Minibinder design against a putative alphaproteobacterial acetyltransferase

An aspartate stood out on the target strand where the binder lay, an acidic side chain in an otherwise mostly nonpolar stretch. The target was a putative acetyltransferase from Alphaproteobacteria, possibly one domain of the full protein, and the binder was a 74-residue minibinder. All structures and binding effects described here came from computation and were not tested by experiment.

Target sequence: MALLSSGVTVPFVADLGGMLVSSCTLAIIPNLTRGARPYGVIENVVTHADHRRTGLGRAILHAAINRAWSADCYKVMLATGSKNEATLRFYEAAGFYRGGKTHFEIRRT

Starting binder sequence: MIEIDLTFTYVDDYVIVKITGDKGVKPKITRVEPDPDNPNARIISVEVNGKVYEFTVPLPKKGGKKTYRIKIPE

A model of the two together, with the target as the first chain:
């Protein structure tokens, strides 16, 4: 459809001394309402276990969030299947808050 | 000809690498390794359309940012 622009997917990785130690992907989703402001979705957040408490995971999330702001996104969101409290607090320390919307999914089997 | 951009940004001791491509191209970084001959360079493996390509790329100066535009044959 010519009126809709394609979404943009931006992968990020973090290098430390020549080793890939963290990664995530930002999807920028077009929005035809609300003044055509897009929103961001961060997926596939992975941080090497040896680097989780070093602030690395926050740095890569902030890079993705800043990219979303530069694209004029009005929000950035993510979902995690983790119930681990340390993981949830990690996202909160990066500026996210939990419990904003009820999540629903359907899977093709 | 496919064009991809690799952007390297220092954050403290980490280098954040962002990759983008032409419309419809979804490049993926699959590996980052040190260059044994140059400690200020990285060997980057990128997957595009199911094929893997390897580039040796100098890092920017610490605290800096640099974008490399790379052309890949289709």
């Amino acid at each position: 459809m010519a009126l809709l622009s394609s979404g943009v997917t931006v992968p990020f990785v973090a290098d430390l001394g020549g080793m890939l130690v963290s990664s995530c992907t930002l999807a920028i989703i077009p929005n035809l309402t609300r003044g055509a402001r897009p929103y961001g979705v961060i997926e596939n957040v992975v941080t090497h276990a040896d680097h989780r408490r070093t602030g690395l995971g926050r740095a890569i999330l902030h890079a993705a969030i800043n990219r979303a702001w530069s694209a004029d996104c009005y929000k950035v969101m993510l979902a995690t299947g983790s119930k681990n409290e340390a993981t949830l607090r990690f996202y909160e320390a990066a500026g996210f808050y939990r419990g904003g919307k009820t999540h629903f999914e359907i899977r093709r089997t | 000809m496919i064009e991809i951009d690799l952007t390297f940004t220092y954050v403290d001791d980490y280098v954040i690498v962002k990759i983008t491509g032409d419309k419809g191209v979804k490049p993926k970084i699959t590996r980052v390794e040190p260059d044994p001959d140059n400690p200020n360079a990285r060997i980057i493996s990128v997957e595009v359309n199911g094929k893997v390509y390897e580039f040796t790329v100098p890092l920017p100066k610490k605290g800096g940012k640099k974008t490399y535009r790379i052309k890949i044959p289709e």

In the starting model, the binder's second strand paired with the target strand through backbone hydrogen bonds, from binder V15, V17 and I19 to target D15 (the aspartate), V13 and P11, respectively. Binder V11, Y14 and I16 reached the helical target residues A59, L56 and I60, while binder I29, V32, P34 and R42 lay along target V13, D15, L20 and a glycine loop. Each trial made one change to the parent sequence, meaning the best design up to that point, and was compared with it.

Trial 1 made the change Y14I in the binder's second strand, where the tyrosine had rested against target L16 and L56 and formed a hydrogen bond with T54. The predicted effect was about neutral, and the parent sequence was kept. Isoleucine touched target A14 and L56, without the hydrogen bond. Elsewhere, binder V32 lost contact with target L20, and binder R42 with target G17. A sizeable hydrophobic side chain apparently served here even without a hydroxyl.

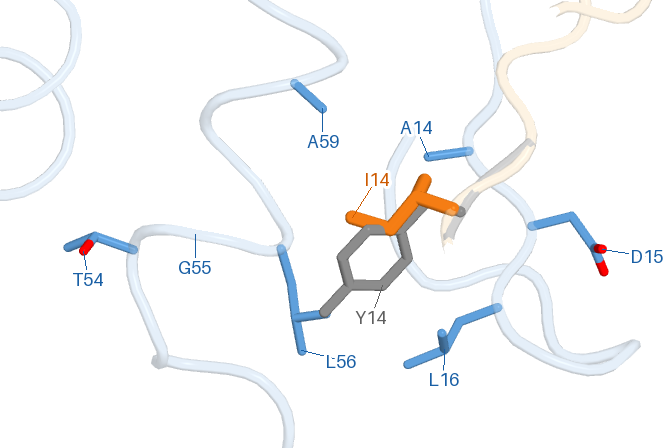
Y14I is shown near target A14, L16, T54 and L56, with the old side chain in gray, the new one in orange and target residues in blue. The close-ups each come from a single predicted structure, whose polar contacts are dashed; the text counts only contacts that most of the models share.

Trial 2 introduced R42N in the binder's fourth strand. The arginine had formed a salt bridge with target D15 and lain against it and the loop residues G17 and G18. The change was predicted to weaken binding greatly and was dropped. The variant had no reliable placement on the target. Asparagine is shorter and uncharged, so it probably could replace neither the salt bridge nor the reach toward the loop.

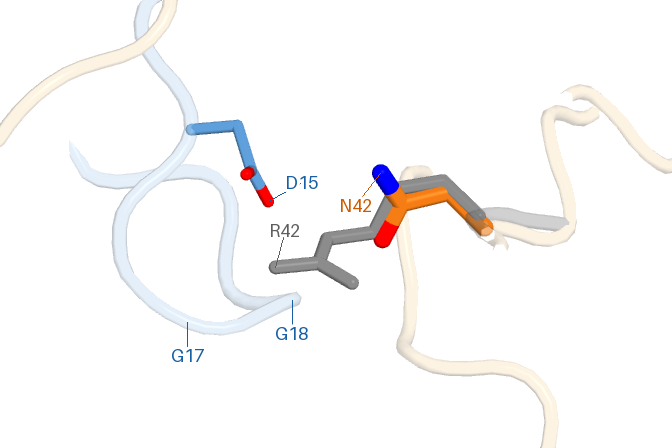
R42N is overlaid on the parent pose beside target D15, G17 and G18.

In trial 3, I19W replaced a second-strand residue that touched target P11 and shared a backbone hydrogen bond with it. The predicted effect was negative, and isoleucine stayed. The modeled arrangement was too uncertain to assign new contacts. Tryptophan may have been too bulky beside the proline, and it lacks the beta branching that suits isoleucine to a strand.

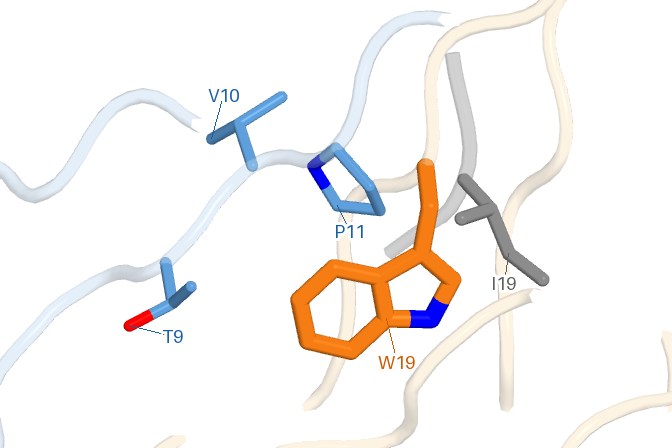
I19W is shown with target T9, V10 and P11.

Trial 4 tested I16S, at a binder position wedged against A14 on the target strand and I60 on the target helix. This was predicted to destabilize the complex severely, so it was not retained. No dependable binding geometry emerged. Serine is small and polar, and it likely left the nonpolar space between strand and helix unfilled.

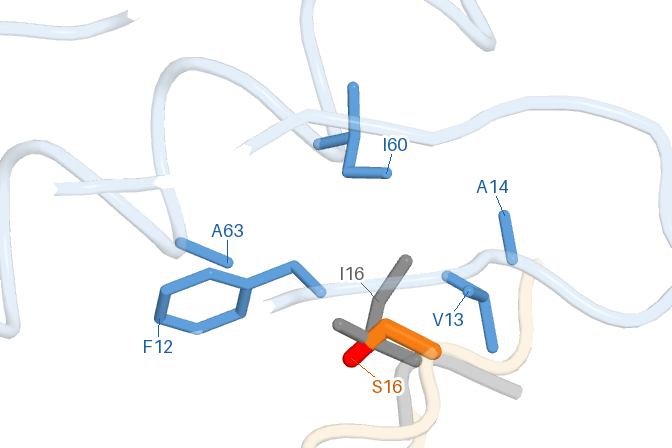
I16S is overlaid on the parent pose among target F12, A14, I60 and A63.

With R42L, trial 5 returned to the binder arginine that paired with target D15 and covered G17 and G18. The predicted effect was strongly negative, and the parent sequence stood. The binder's position could not be established with confidence. Leucine offers nonpolar bulk but nothing to pair with a carboxylate, which suggested that hydrophobic contact was no substitute for arginine's charge and length.

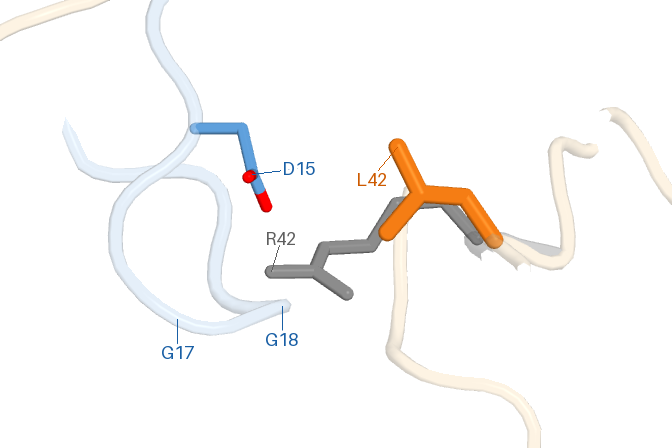
R42L is overlaid on the parent pose next to target D15, G17 and G18.

Trial 6 made the change V15L in the binder's second strand, where valine had a backbone hydrogen bond with target D15. The change was predicted to weaken binding and was set aside. The model left the docking uncertain. Either residue can make the backbone bond, so that contact did not explain the result. One possibility was that the compact, beta-branched valine held the strand in a better shape for pairing.

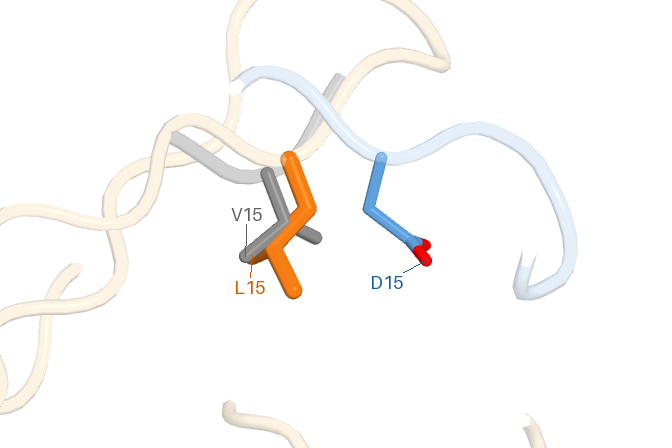
V15L is shown opposite target D15.

Trial 7 put V15E at the same binder position, whose backbone was bonded to target D15. A large negative effect was predicted, and valine was kept. Again there was no trustworthy arrangement to inspect. Like leucine, glutamate lacks beta branching, and it also brought a negative charge close to the target aspartate, which could account for the heavier penalty.

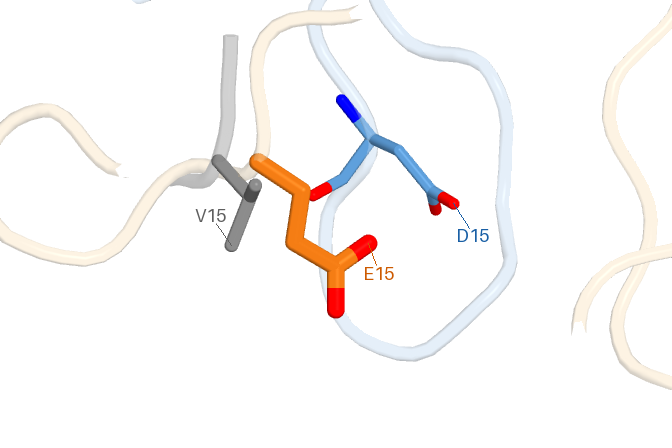
V15E is shown with target D15.

In trial 8, I16A changed the binder isoleucine that met target A14 and I60. It was predicted to weaken binding sharply and was discarded. The variant did not settle convincingly on the target. Since nonpolar alanine fared badly just as serine had, the likely problem in both was lost side-chain volume more than polarity.

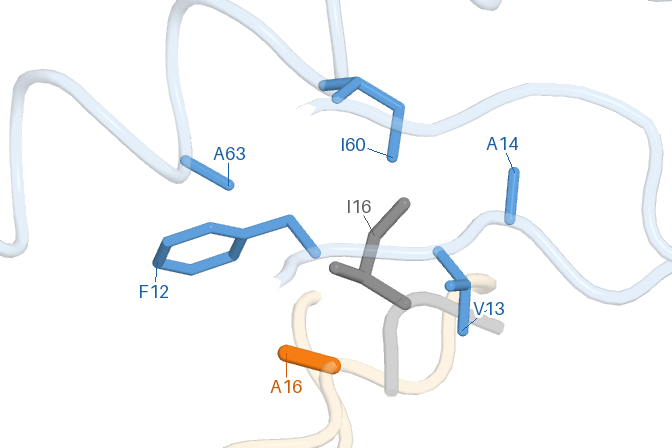
I16A is shown among target F12, A14, I60 and A63.

Trial 9 introduced Y14K, replacing the binder ring that lay on target L16 and L56 and hydrogen-bonded to T54. The complex was predicted to be greatly destabilized, and the tyrosine remained. The new contacts could not be read reliably. Lysine is long but flexible and charged, so it probably made a poor partner for a leucine patch that had accepted isoleucine.

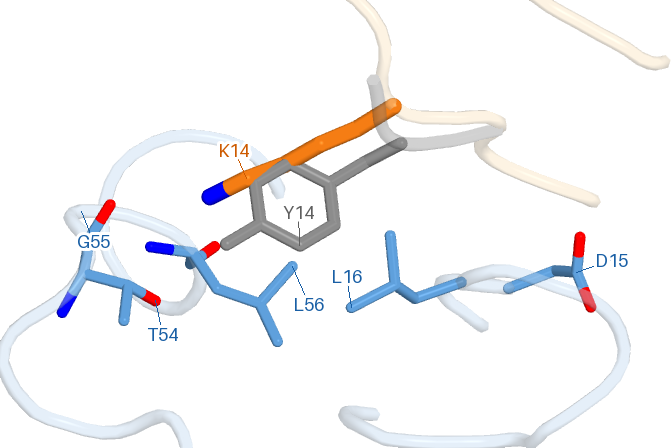
Y14K is overlaid on the parent pose near target L16, T54 and L56.

Trial 10 moved to the binder's third strand with V32A. Valine there had touched target D15 and L20. The predicted effect was negative and large, so the change was not carried forward. No well-defined complex was obtained. Trimming valine to a methyl group may have removed packing that supported the interface beside the paired strands, though an effect on the binder's own fold was also possible.

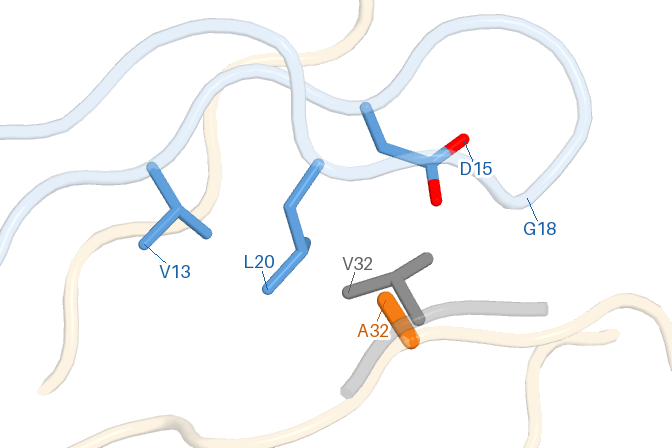
V32A is shown with target V13, D15, G18 and L20.

The change in trial 11 was R42D, at the binder residue that bridged to target D15 and rested on G17 and G18. It was predicted to destabilize the complex heavily and was rejected. The binding position was unresolved. Aspartate would face a like charge, but the two neutral replacements had also been very costly, so losing arginine's interactions seemed explanation enough.

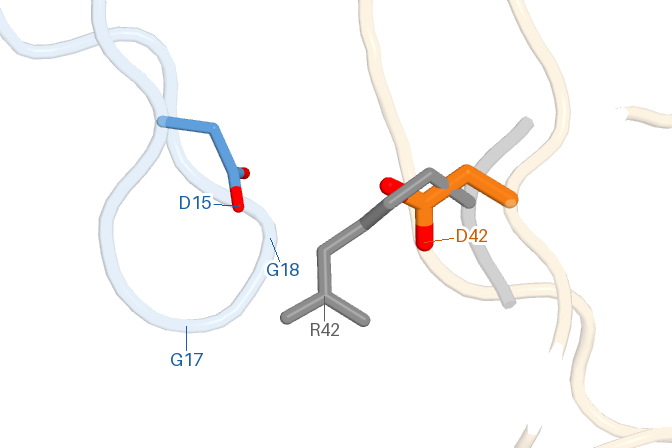
R42D is overlaid on the parent pose by target D15, G17 and G18.

Trial 12 tried Y14S on the binder tyrosine that contacted target L16, L56 and T54. Binding was predicted to weaken by a wide margin, and the parent sequence was unchanged. The model offered no credible docking. Serine kept a hydroxyl but had little reach or nonpolar surface. Alongside the isoleucine and lysine results, this pointed to hydrophobic bulk as the main need at this position.

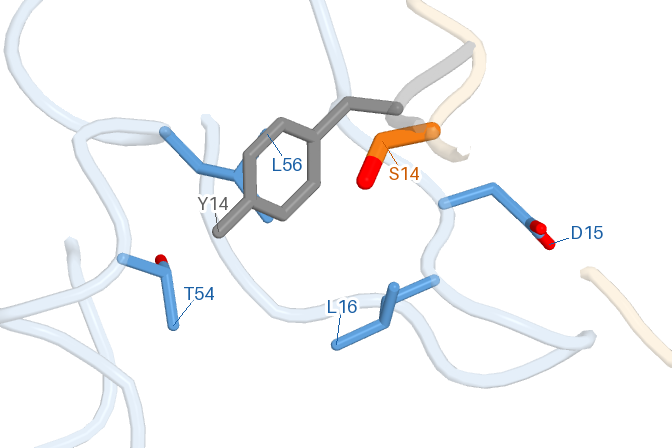
Y14S is shown near target L16, T54 and L56.

Trial 13 made the change T20E in the binder's second strand, where threonine had touched target V10. The predicted effect was strongly positive, and this variant became the parent sequence. Glutamate kept the V10 contact and formed a salt bridge with R67 on the target helix. Its longer, acidic side chain likely gained by reaching an arginine that had previously faced the like charge of binder K18.

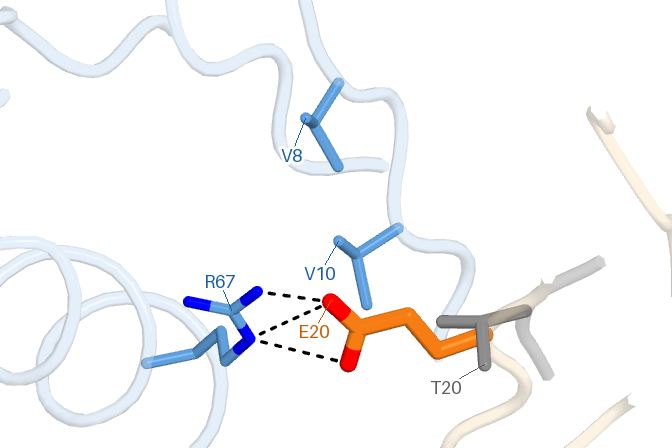
T20E is shown with target V8, V10 and R67.

In trial 14, K23P altered a binder loop residue that only grazed target S5. Little or no effect on binding was predicted, and lysine was kept. Proline made no consistent contact with the target. This position seemed too peripheral for the loss of charge or the added rigidity to matter much.

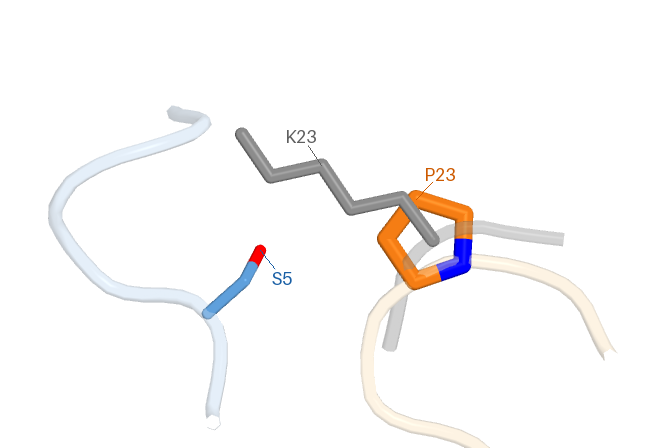
K23P is shown near target S5.

Trial 15 introduced K18E in the binder's second strand. The lysine had lain against target V10 and F12, with its positive charge close to R67. The change was predicted to destabilize the complex and was not adopted. Glutamate nevertheless kept both nonpolar contacts, touched R67 and formed a salt bridge with it. Binder E20 also gained a contact with target V8, and binder V32 with target G18. These contacts did not explain the loss. Possibly a second acid added little once E20 was paired with R67, while placing two negative charges close together.

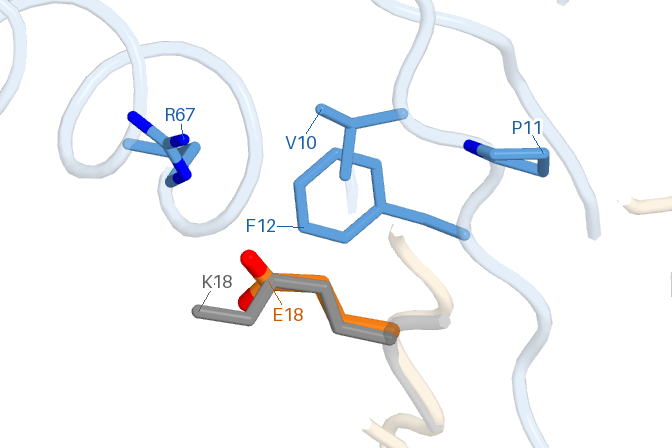
K18E is shown with target V10, F12 and R67.

Trial 16 tested V17I, at a second-strand binder residue that sat against target V13 and was hydrogen-bonded to it through the backbone. The change was predicted to strengthen binding, and it joined T20E in the parent sequence. Isoleucine made the same contacts as valine. Its extra carbon may have filled the space beside V13 more closely while preserving beta branching.

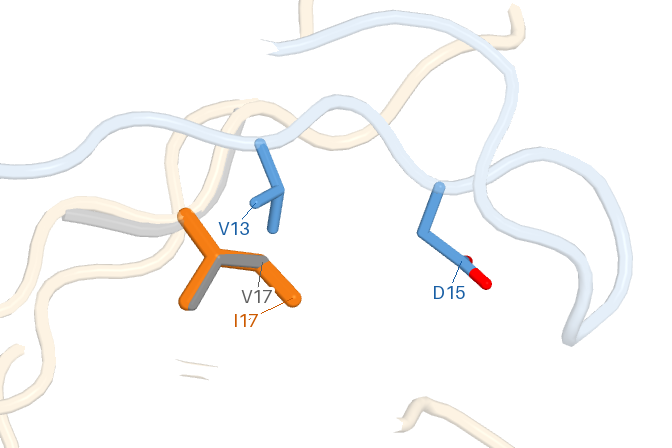
V17I is shown with target V13 and D15.

Trial 17 made the change K18F. In the current parent sequence, the binder lysine touched target V10, F12 and R67, still with like charges close together. The predicted effect was roughly neutral, so lysine stayed. Phenylalanine contacted the same residues without the charge. Neither removing nor reversing that charge had helped, suggesting that the apparent repulsion cost little or was offset by something else, such as lysine's proximity to binder E20.

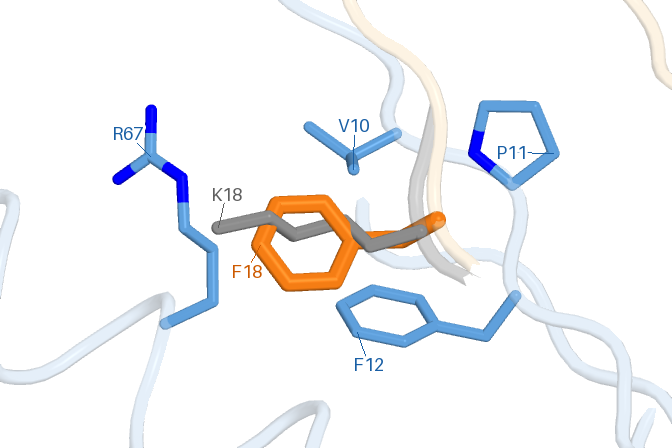
K18F is shown with target V10, F12 and R67.

The best design overall carried T20E and V17I and was predicted to bind much more strongly than the starting design, with a confidently modeled interface. In that model, binder Y14 also touched target V21 and hydrogen-bonded to H51, and binder K26 rested on target T9.

Final binder sequence: MIEIDLTFTYVDDYVIIKIEGDKGVKPKITRVEPDPDNPNARIISVEVNGKVYEFTVPLPKKGGKKTYRIKIPE

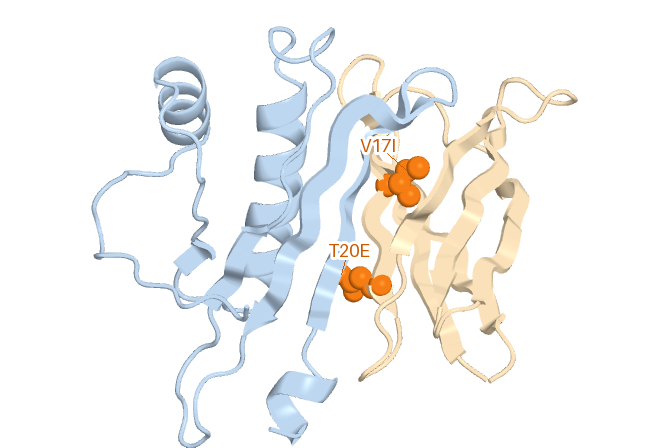
The whole final complex is shown with the target in pale blue, the binder in pale orange and the side chains that differ from the start as orange spheres.

For this target, the predictions favored a binder strand paired with target P11, V13 and D15 through beta-branched residues: valine at binder position 15 and isoleucine at 17 and 19. They favored substantial hydrophobic side chains facing the helix, with tyrosine or isoleucine at binder position 14 against target L56 and isoleucine at 16 against target A14 and I60, along with valine at 32 beside target D15 and L20. The preferred charge pairs were binder R42 with target D15 and binder E20 with target R67. Binder position 18 accepted lysine or phenylalanine, and 23 accepted lysine or proline. The predictions argued against replacing binder R42, shrinking I16 or V32, and placing lysine or serine at 14, leucine or glutamate at 15, tryptophan at 19, or a second acid at 18 alongside E20.